The target is a bacterial protein of the SRPBCC family, or possibly one domain of it. The site lies along its C-terminal helical stretch and the neighbouring strands and loops.

Target sequence: MVWRVVEHDDRRWNVSIAAERRANSPHWTLVFSFRPADVGQRSIWATCPLSSASKAALFAQAERMSNDALAAILAEHLQ

Starting nanobody (VHH): QVQLQESGGGLVQPGGSLRLSCAASGFTFEDHVMSWVRQAPGEGREWVSSIIIAVDWAFYAKSVKGRFTIARDNVKNTLYLLMDSLKSDDTAVYYCAKRGYSRRGKGSSWGQGTQVTVSS

Backbone model:
């Protein structure tokens, strides 16, 4: 499911978001998936270091992120 | 109106430390990506570090990772760069930048810069 579309290097990227939690951990983290919108290629995954006991709080924080912030995350993971 | 003012630069010996500050006004600090960029004489601008304020997520160029720390104080609307283990290659004018949006720095705002000189 595509959460947002961002531009990077004149290409469109589909961004998906999820929350992850390890067994016995009280804390969730956000995970982002970036996939080129034009061509079916493997996703690039990024895990946010911010954690929270509340999944809803994490998604609320994510909704405040600008597309520029998502592009910066993508750029860092592309090297 | 967006204003960014850097301070804290100076002359320091190799291995030394500095803390740079960037006082920001004219925008809501929490909603943005803030960056440090540097420019050495005769060179283009080099990205140093960014922080995504909303999720407290910091990124660093490989050349400074482990030595520099980006931080902020949202109450004072101030961005910091804590620089440790300085090398001569770190000599540059350091700029604070408010990154605007998706167009490769289009809409970015810059300060006037602060000089850091690392010399024995």
């Amino acid at each position: 499911m595509v959460w947002r579309v961002v531009e990077h290097d004149d290409r469109r990227w589909n961004v998906s978001i999820a929350a992850e939690r390890r067994a016995n951990s009280p804390h969730w983290t956000l995970v982002f998936s970036f996939r080129p919108a034009d061509v079916g290629q493997r996703s690039i995954w990024a895990t946010c270091p911010l954690s929270s006991a509340s999944k809803a709080a994490l998604f609320a924080q994510a909704e405040r992120m600008s597309n520029d912030a998502l592009a910066a995350i993508l750029a860092e993971h592309l090297q | 109106q967006v204003q960014l003012q850097e301070s804290g630069g100076g002359l320091v010996q190799p291995g030394g430390s500095l803390r740079l500050s960037c006082a920001a006004s004219g925008f809501t600090f929490e909603d943005h990506v803030m960056s440090w960029v540097r420019q050495a004489p005769g060179e283009g601008r080099e990205w140093v570090s960014s922080i995504i304020i909303a999720v407290d997520w910091a990124f660093y160029a490989k050349s400074v990772k482990g030595r520099f720390t980006i931080a902020r104080d949202n109450v004072k609307n101030t961005l910091y760069l804590l620089m440790d283990s300085l090398k001569s290659d770190d000599t540059a004018v350091y700029y604070c930048a408010k990154r605007g949006y998706s167009r490769r720095g289009k809409g970015s705002s810059w300060g006037q810069g602060t000089q850091v000189t690392v010399s024995s």

All structures and outcomes here come from computer prediction, not measurement, and real binding may differ. Residues are numbered sequentially along each chain, and each mutant is made from the best nanobody so far, the incumbent, and compared with it.

What happens on changing valine 33 to alanine, isoleucine 52 to phenylalanine and serine 102 to glutamate?

The mutant is expected to be a weaker binder. In the incumbent, Val33 and Ile52 rest against the target's Ala69, with Ile52 also reaching Ile73, while Ser102 has no steady partner. The mutant cannot be placed reliably. Shrinking one side chain and enlarging its neighbour may spoil a close hydrophobic fit.

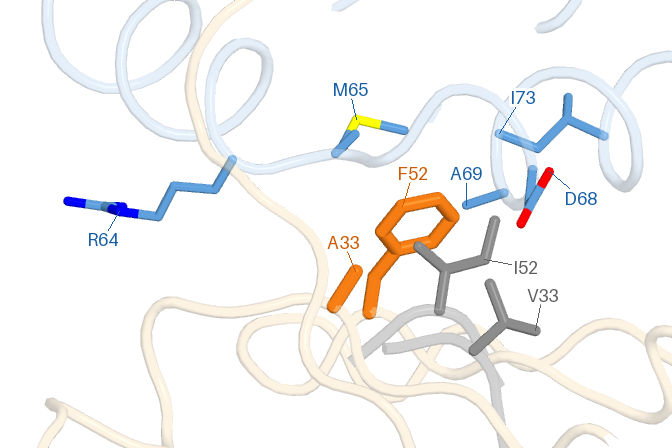
Isoleucine 52 to phenylalanine and valine 33 to alanine, with old side chains gray, new ones orange and target residues, including Ala69 and Ile73, blue. Dashes in these pictures mark polar contacts in a single prediction; the discussion ignores those that don't recur across predictions.

How about valine 55 to aspartate, phenylalanine 59 to methionine and glycine 100 to arginine?

A much weaker binder is expected, with no dependable binding geometry. Val55 lies against the target's Cys48, Leu50 and Met65, Phe59 against Ile73 and Glu76, and Gly100 grazes Asp68. Burying a charge in the greasy patch around position 55 is a plausible cause, though not an isolated one.

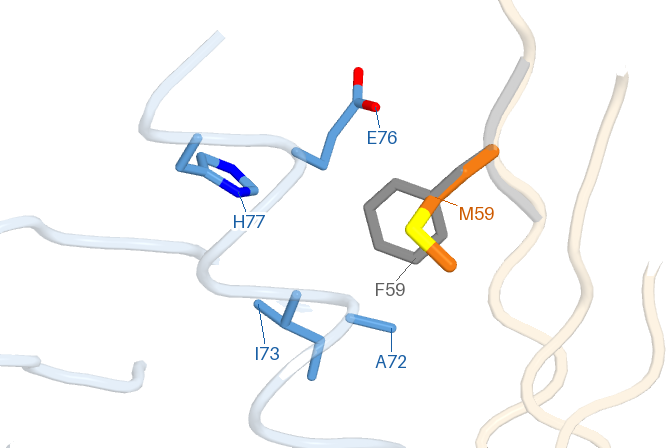
Phenylalanine 59 to methionine, overlaid on the incumbent's pose, near target Ile73 and Glu76.

What does alanine 54 to leucine do?

It is expected to give a stronger binder, which becomes the incumbent. Ala54, in CDR2, only brushes the target's Gln61, Arg64 and Met65. Leucine settles against Arg64 and Met65, probably covering nonpolar surface that a methyl group cannot reach.

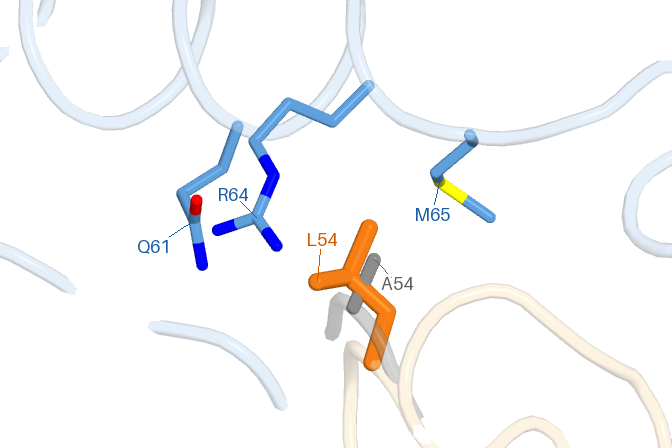
Alanine 54 to leucine beside target Gln61, Arg64 and Met65.

What follows from leucine 54 to phenylalanine, phenylalanine 59 to tyrosine and tyrosine 101 to phenylalanine?

This is expected to be a far weaker binder. The mutations alter the residues facing the target's Arg64, Met65, Ile73 and Glu76, along with Tyr101, whose backbone hydrogen-bonds to target Asp68. No trustworthy complex emerges to show which matters.

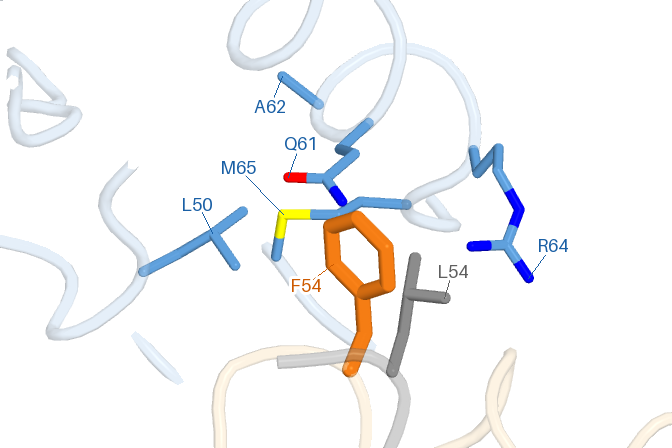
Leucine 54 to phenylalanine near target Leu50, Arg64 and Met65.

And phenylalanine 59 to tyrosine alone?

It too is expected to make a far weaker binder. Phe59 leans on the target's Ile73 and Glu76, and one added hydroxyl leaves the nanobody without a convincing placement, perhaps through crowding or burial of a polar group. This could account for the previous result, so Phe54 remains unjudged.

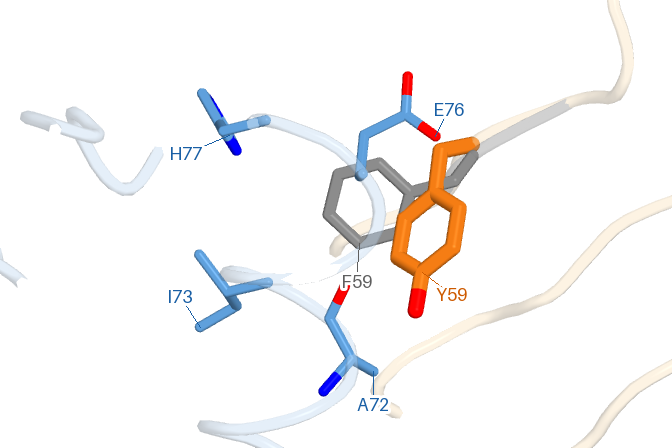
Phenylalanine 59 to tyrosine, overlaid on the incumbent's pose, near target Ile73 and Glu76.

What is the effect of tyrosine 101 to serine?

The mutant is expected to be a comparable binder and is not kept. The backbone hydrogen bond to the target's Asp68 fades to a light touch, suggesting that neither this bond nor the ring is essential here.

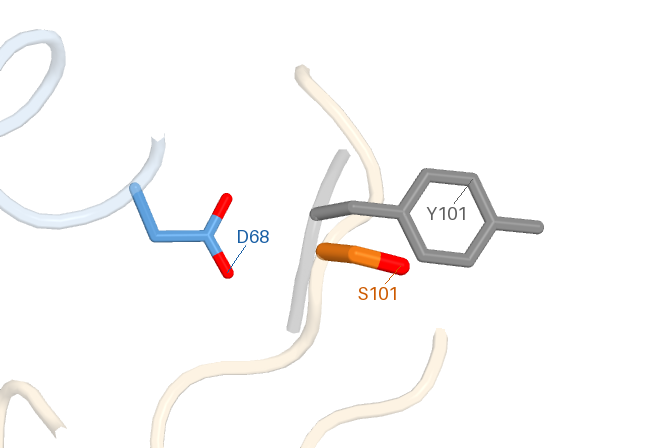
Tyrosine 101 to serine beside target Asp68.

How do isoleucine 52 to leucine, phenylalanine 59 to methionine and arginine 99 to serine fare?

An equally strong binder, more or less, is expected, so the incumbent stays. Leu52 keeps the target's Ala69 and Ile73, Met59 covers Ala72, Ile73 and Glu76, and Ser99 hydrogen-bonds to Asp68, which arginine only skimmed. The nanobody's Trp47 also reaches target Glu76, and its Tyr60 and Lys62 bond to target Gln79, without net benefit. Nonpolar methionine seems tolerable at 59 in this company.

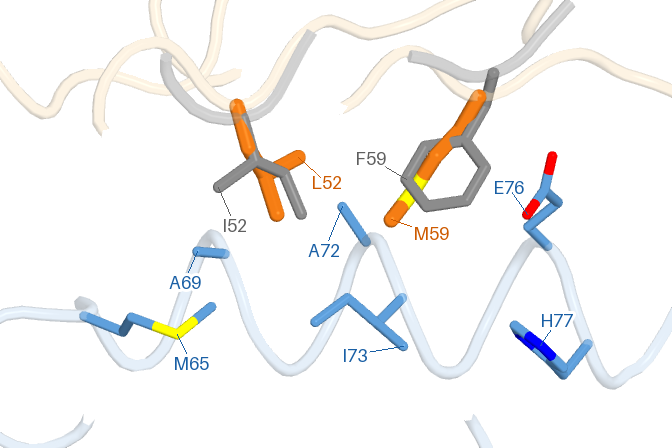
Isoleucine 52 to leucine and phenylalanine 59 to methionine near target Ala69, Ile73 and Glu76.

What about phenylalanine 59 to histidine?

The result is expected to be a much weaker binder. Packing against the target's Ile73 and Glu76 gives way to an uncertain docking. Histidine is aromatic but smaller and more polar, so a ring alone appears insufficient.

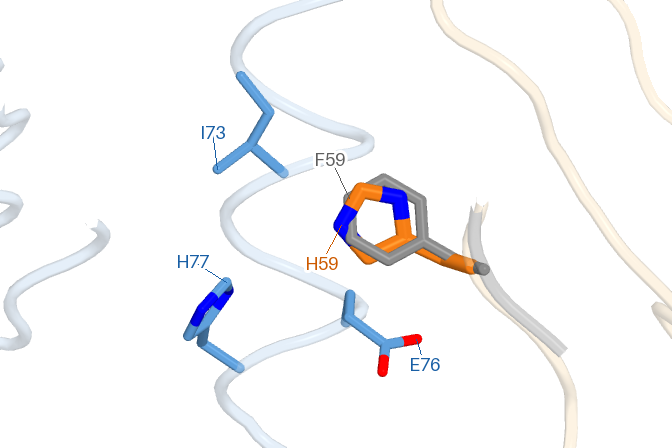
Phenylalanine 59 to histidine beside target Ile73, Glu76 and His77.

What comes of valine 55 to isoleucine, arginine 99 to phenylalanine and arginine 104 to lysine?

This mutant is expected to be a stronger binder, and all three mutations carry forward. Ile55 holds the target's Leu50 and Met65 but leaves Cys48, Phe99 grazes Asp68, and Lys104 lies against Asp10, preserving that salt bridge. The nanobody's Phe59 and Tyr101 newly meet target Ala72 and Ala75, respectively. Snugger nonpolar packing may explain the gain, but no single mutation can claim it.

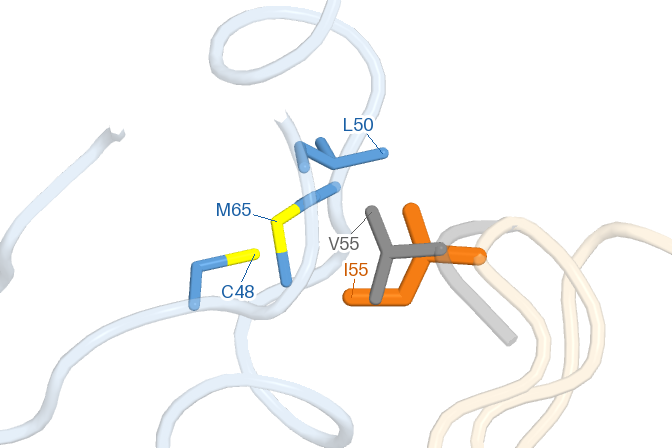
Valine 55 to isoleucine beside target Cys48, Leu50 and Met65.

What if the mutations are valine 33 to tyrosine, isoleucine 52 to threonine and phenylalanine 59 to leucine?

A far weaker binder is expected, and its position on the target is unresolved. The original side chains together cover the target helix at Asp68, Ala69, Ala72, Ile73 and Glu76. Tyrosine may crowd this face while threonine and leucine underfill it.

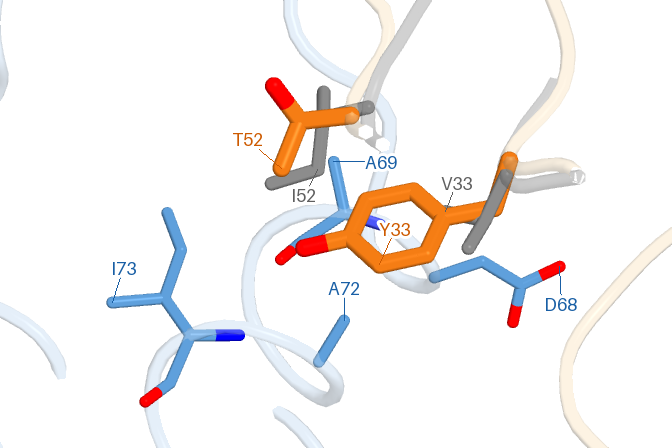
Valine 33 to tyrosine and isoleucine 52 to threonine, overlaid on the incumbent's pose, near target Ala69, Ala72 and Ile73.

Where do tryptophan 57 to tyrosine, phenylalanine 99 to tryptophan and arginine 103 to phenylalanine lead?

They are expected to yield a much weaker binder. Trp57 spans the target's Thr47, Cys48, Pro49, Ile73 and His77, whereas tyrosine retains only Pro49 and Ile73. Trp99 and Phe103 merely skim the target. Also lost are Ile55's contact with target Met65 (it gains Pro49), Tyr101's with Ala75 and Lys104's salt bridge. The smaller ring at 57 is the likeliest cause, though it is not tested alone.

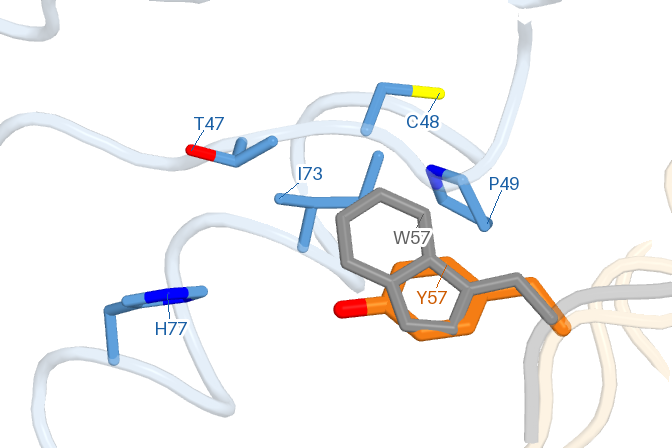
Tryptophan 57 to tyrosine among target Thr47, Cys48, Pro49, Ile73 and His77.

How does a mutant with glutamate 30 to serine, isoleucine 55 to leucine and phenylalanine 59 to tyrosine do?

It is expected to be a far weaker binder and has no reliable placement. Glu30 hardly reaches the target's Arg64, while Ile55 sits on Leu50 and Met65. Tyr59 was damaging alone, so little can be inferred about the other two.

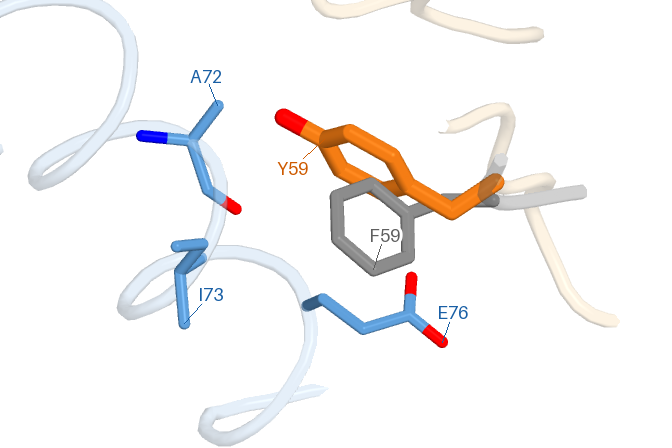
Phenylalanine 59 to tyrosine near target Ala72, Ile73 and Glu76.

What about glycine 100 to serine, tyrosine 101 to serine and glycine 107 to tyrosine?

A stronger binder is expected, and it takes over as incumbent. Ser101 gives up tyrosine's packing on the target's Asp68, Ala71, Ala72 and Ala75, but bonds to Asp68 through its side chain as well as its backbone. Ser100 just brushes Asp68, and Tyr107 has no steady partner. A short hydroxyl suits a carboxylate, yet Ser101 alone was neutral earlier, so its surroundings probably matter.

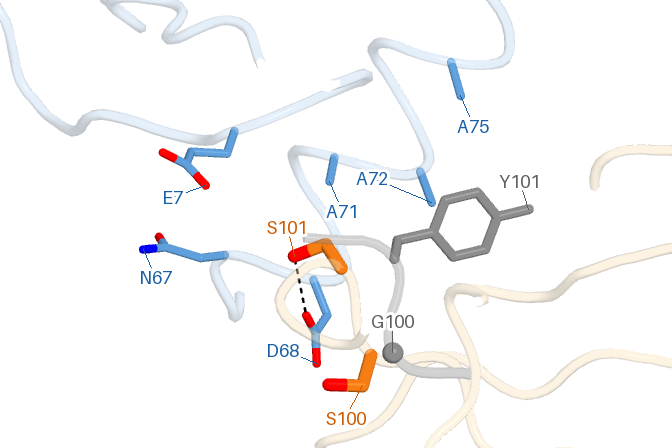
Tyrosine 101 to serine and glycine 100 to serine near target Asp68, Ala71 and Ala72.

What does phenylalanine 59 to asparagine do?

The mutant is expected to be a much weaker binder. Asn59 still meets the target's Glu76 but loses Ile73, suggesting that hydrophobic contact with Ile73 is this position's main job.

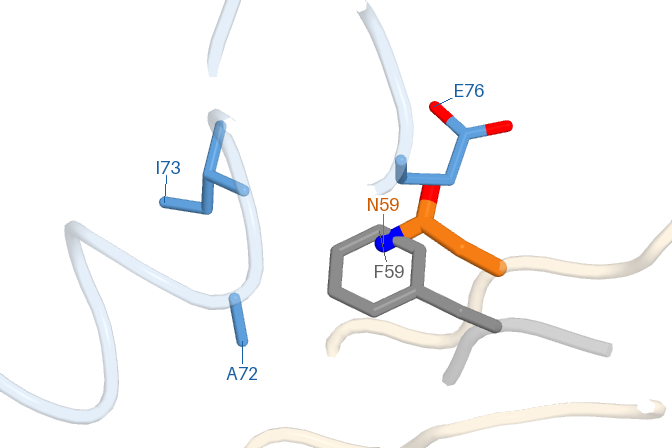
Phenylalanine 59 to asparagine beside target Ala72, Ile73 and Glu76.

And glutamate 30 to glutamine, valine 33 to asparagine and serine 100 to glutamine?

Again a far weaker binder is expected. Asn33 keeps the target's Ala72 but loses Ala69, Gln30 drifts from Arg64, and Gln100 only grazes Asp68. The nanobody's Phe59 also leaves target Ile73. New contacts from its Asp31, Trp47 and Phe99 apparently cannot offset the lost hydrophobic packing.

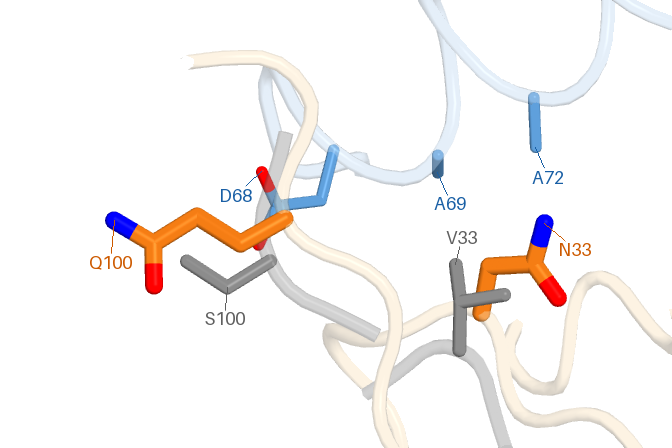
Valine 33 to asparagine and serine 100 to glutamine near target Asp68, Ala69 and Ala72.

What happens with arginine 103 to alanine?

A binder of similar strength is expected, and the incumbent stands. Neither side chain steadily touches the target, which fits that result.

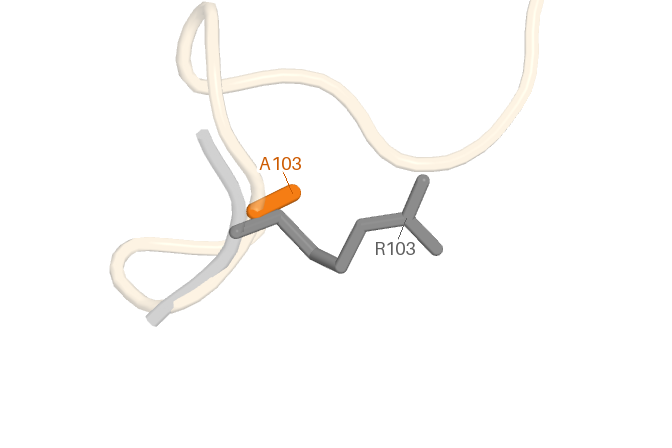
Arginine 103 to alanine, with no target residue near enough to draw.

How about methionine 34 to leucine?

This is expected to be neither a stronger nor a weaker binder, and is not adopted. Neither residue engages the target. A salt bridge appears between the nanobody's Glu30 and target Arg64, without evident benefit.

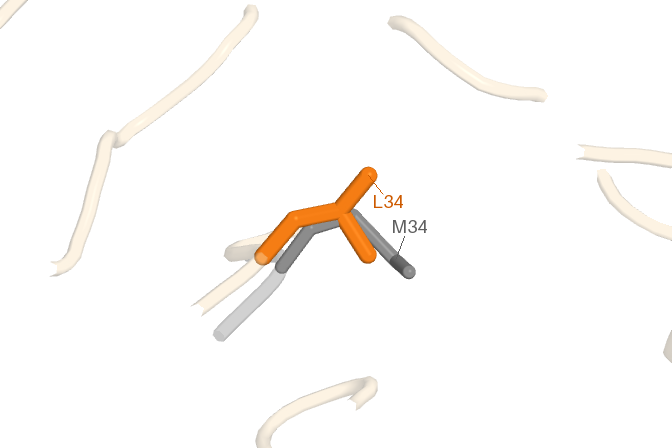
Methionine 34 to leucine, with no target residue near enough to draw.

What results from isoleucine 55 to valine, serine 101 to tyrosine and lysine 104 to arginine?

The mutant is expected to be a comparable binder, so the incumbent remains. Val55 trades the target's Leu50 and Met65 for Cys48. Tyr101 loses the side-chain bond to target Asp68 but keeps the backbone one, bonds to Asp9 and rests on His8 and Ala71. Trp57 exchanges target His77 for Phe32 and Ala46, while position 104 has no steady partner either way. These trades seem to cancel.

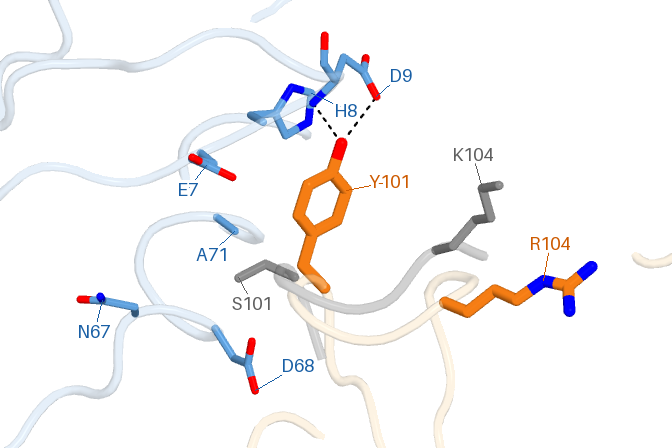
Serine 101 to tyrosine and lysine 104 to arginine near target His8, Asp9, Asp68 and Ala71.

Which design is best overall?

It carries alanine 54 to leucine, valine 55 to isoleucine, arginine 99 to phenylalanine, glycine 100 to serine, tyrosine 101 to serine, arginine 104 to lysine and glycine 107 to tyrosine. It is expected to be a far stronger binder than the start, with moderate confidence in its modelled interface.

Final sequence: QVQLQESGGGLVQPGGSLRLSCAASGFTFEDHVMSWVRQAPGEGREWVSSIIILIDWAFYAKSVKGRFTIARDNVKNTLYLLMDSLKSDDTAVYYCAKFSSSRKGKYSSWGQGTQVTVSS

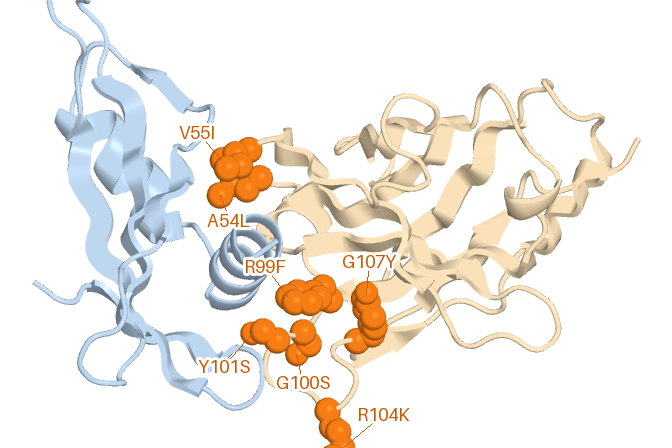
The final complex, with the target pale blue, the nanobody pale orange and side chains that differ from the start as orange spheres.

What does this target want from a binder?

The predictions favor a hydrophobic face centred on CDR2. Compact aliphatic residues at 33 and 52 cover the target's Ala69, Ala72 and Ile73. Leucine at 54 reaches Arg64 and Met65, isoleucine or valine suits 55, and tryptophan at 57 bridges the target's Pro49 region and helix. Position 59 prefers phenylalanine against Ile73, with methionine tolerated in one combination. In CDR3, Phe99 ends up against target Asp68 and Ala72, while serine or tyrosine at 101 can hydrogen-bond to Asp68.

The predictions most clearly disfavor tyrosine, histidine and asparagine at 59. Combined mutants also argue, less directly, against a charge at 55, a smaller ring at 57, and marked changes of size or polarity at 33 and 52.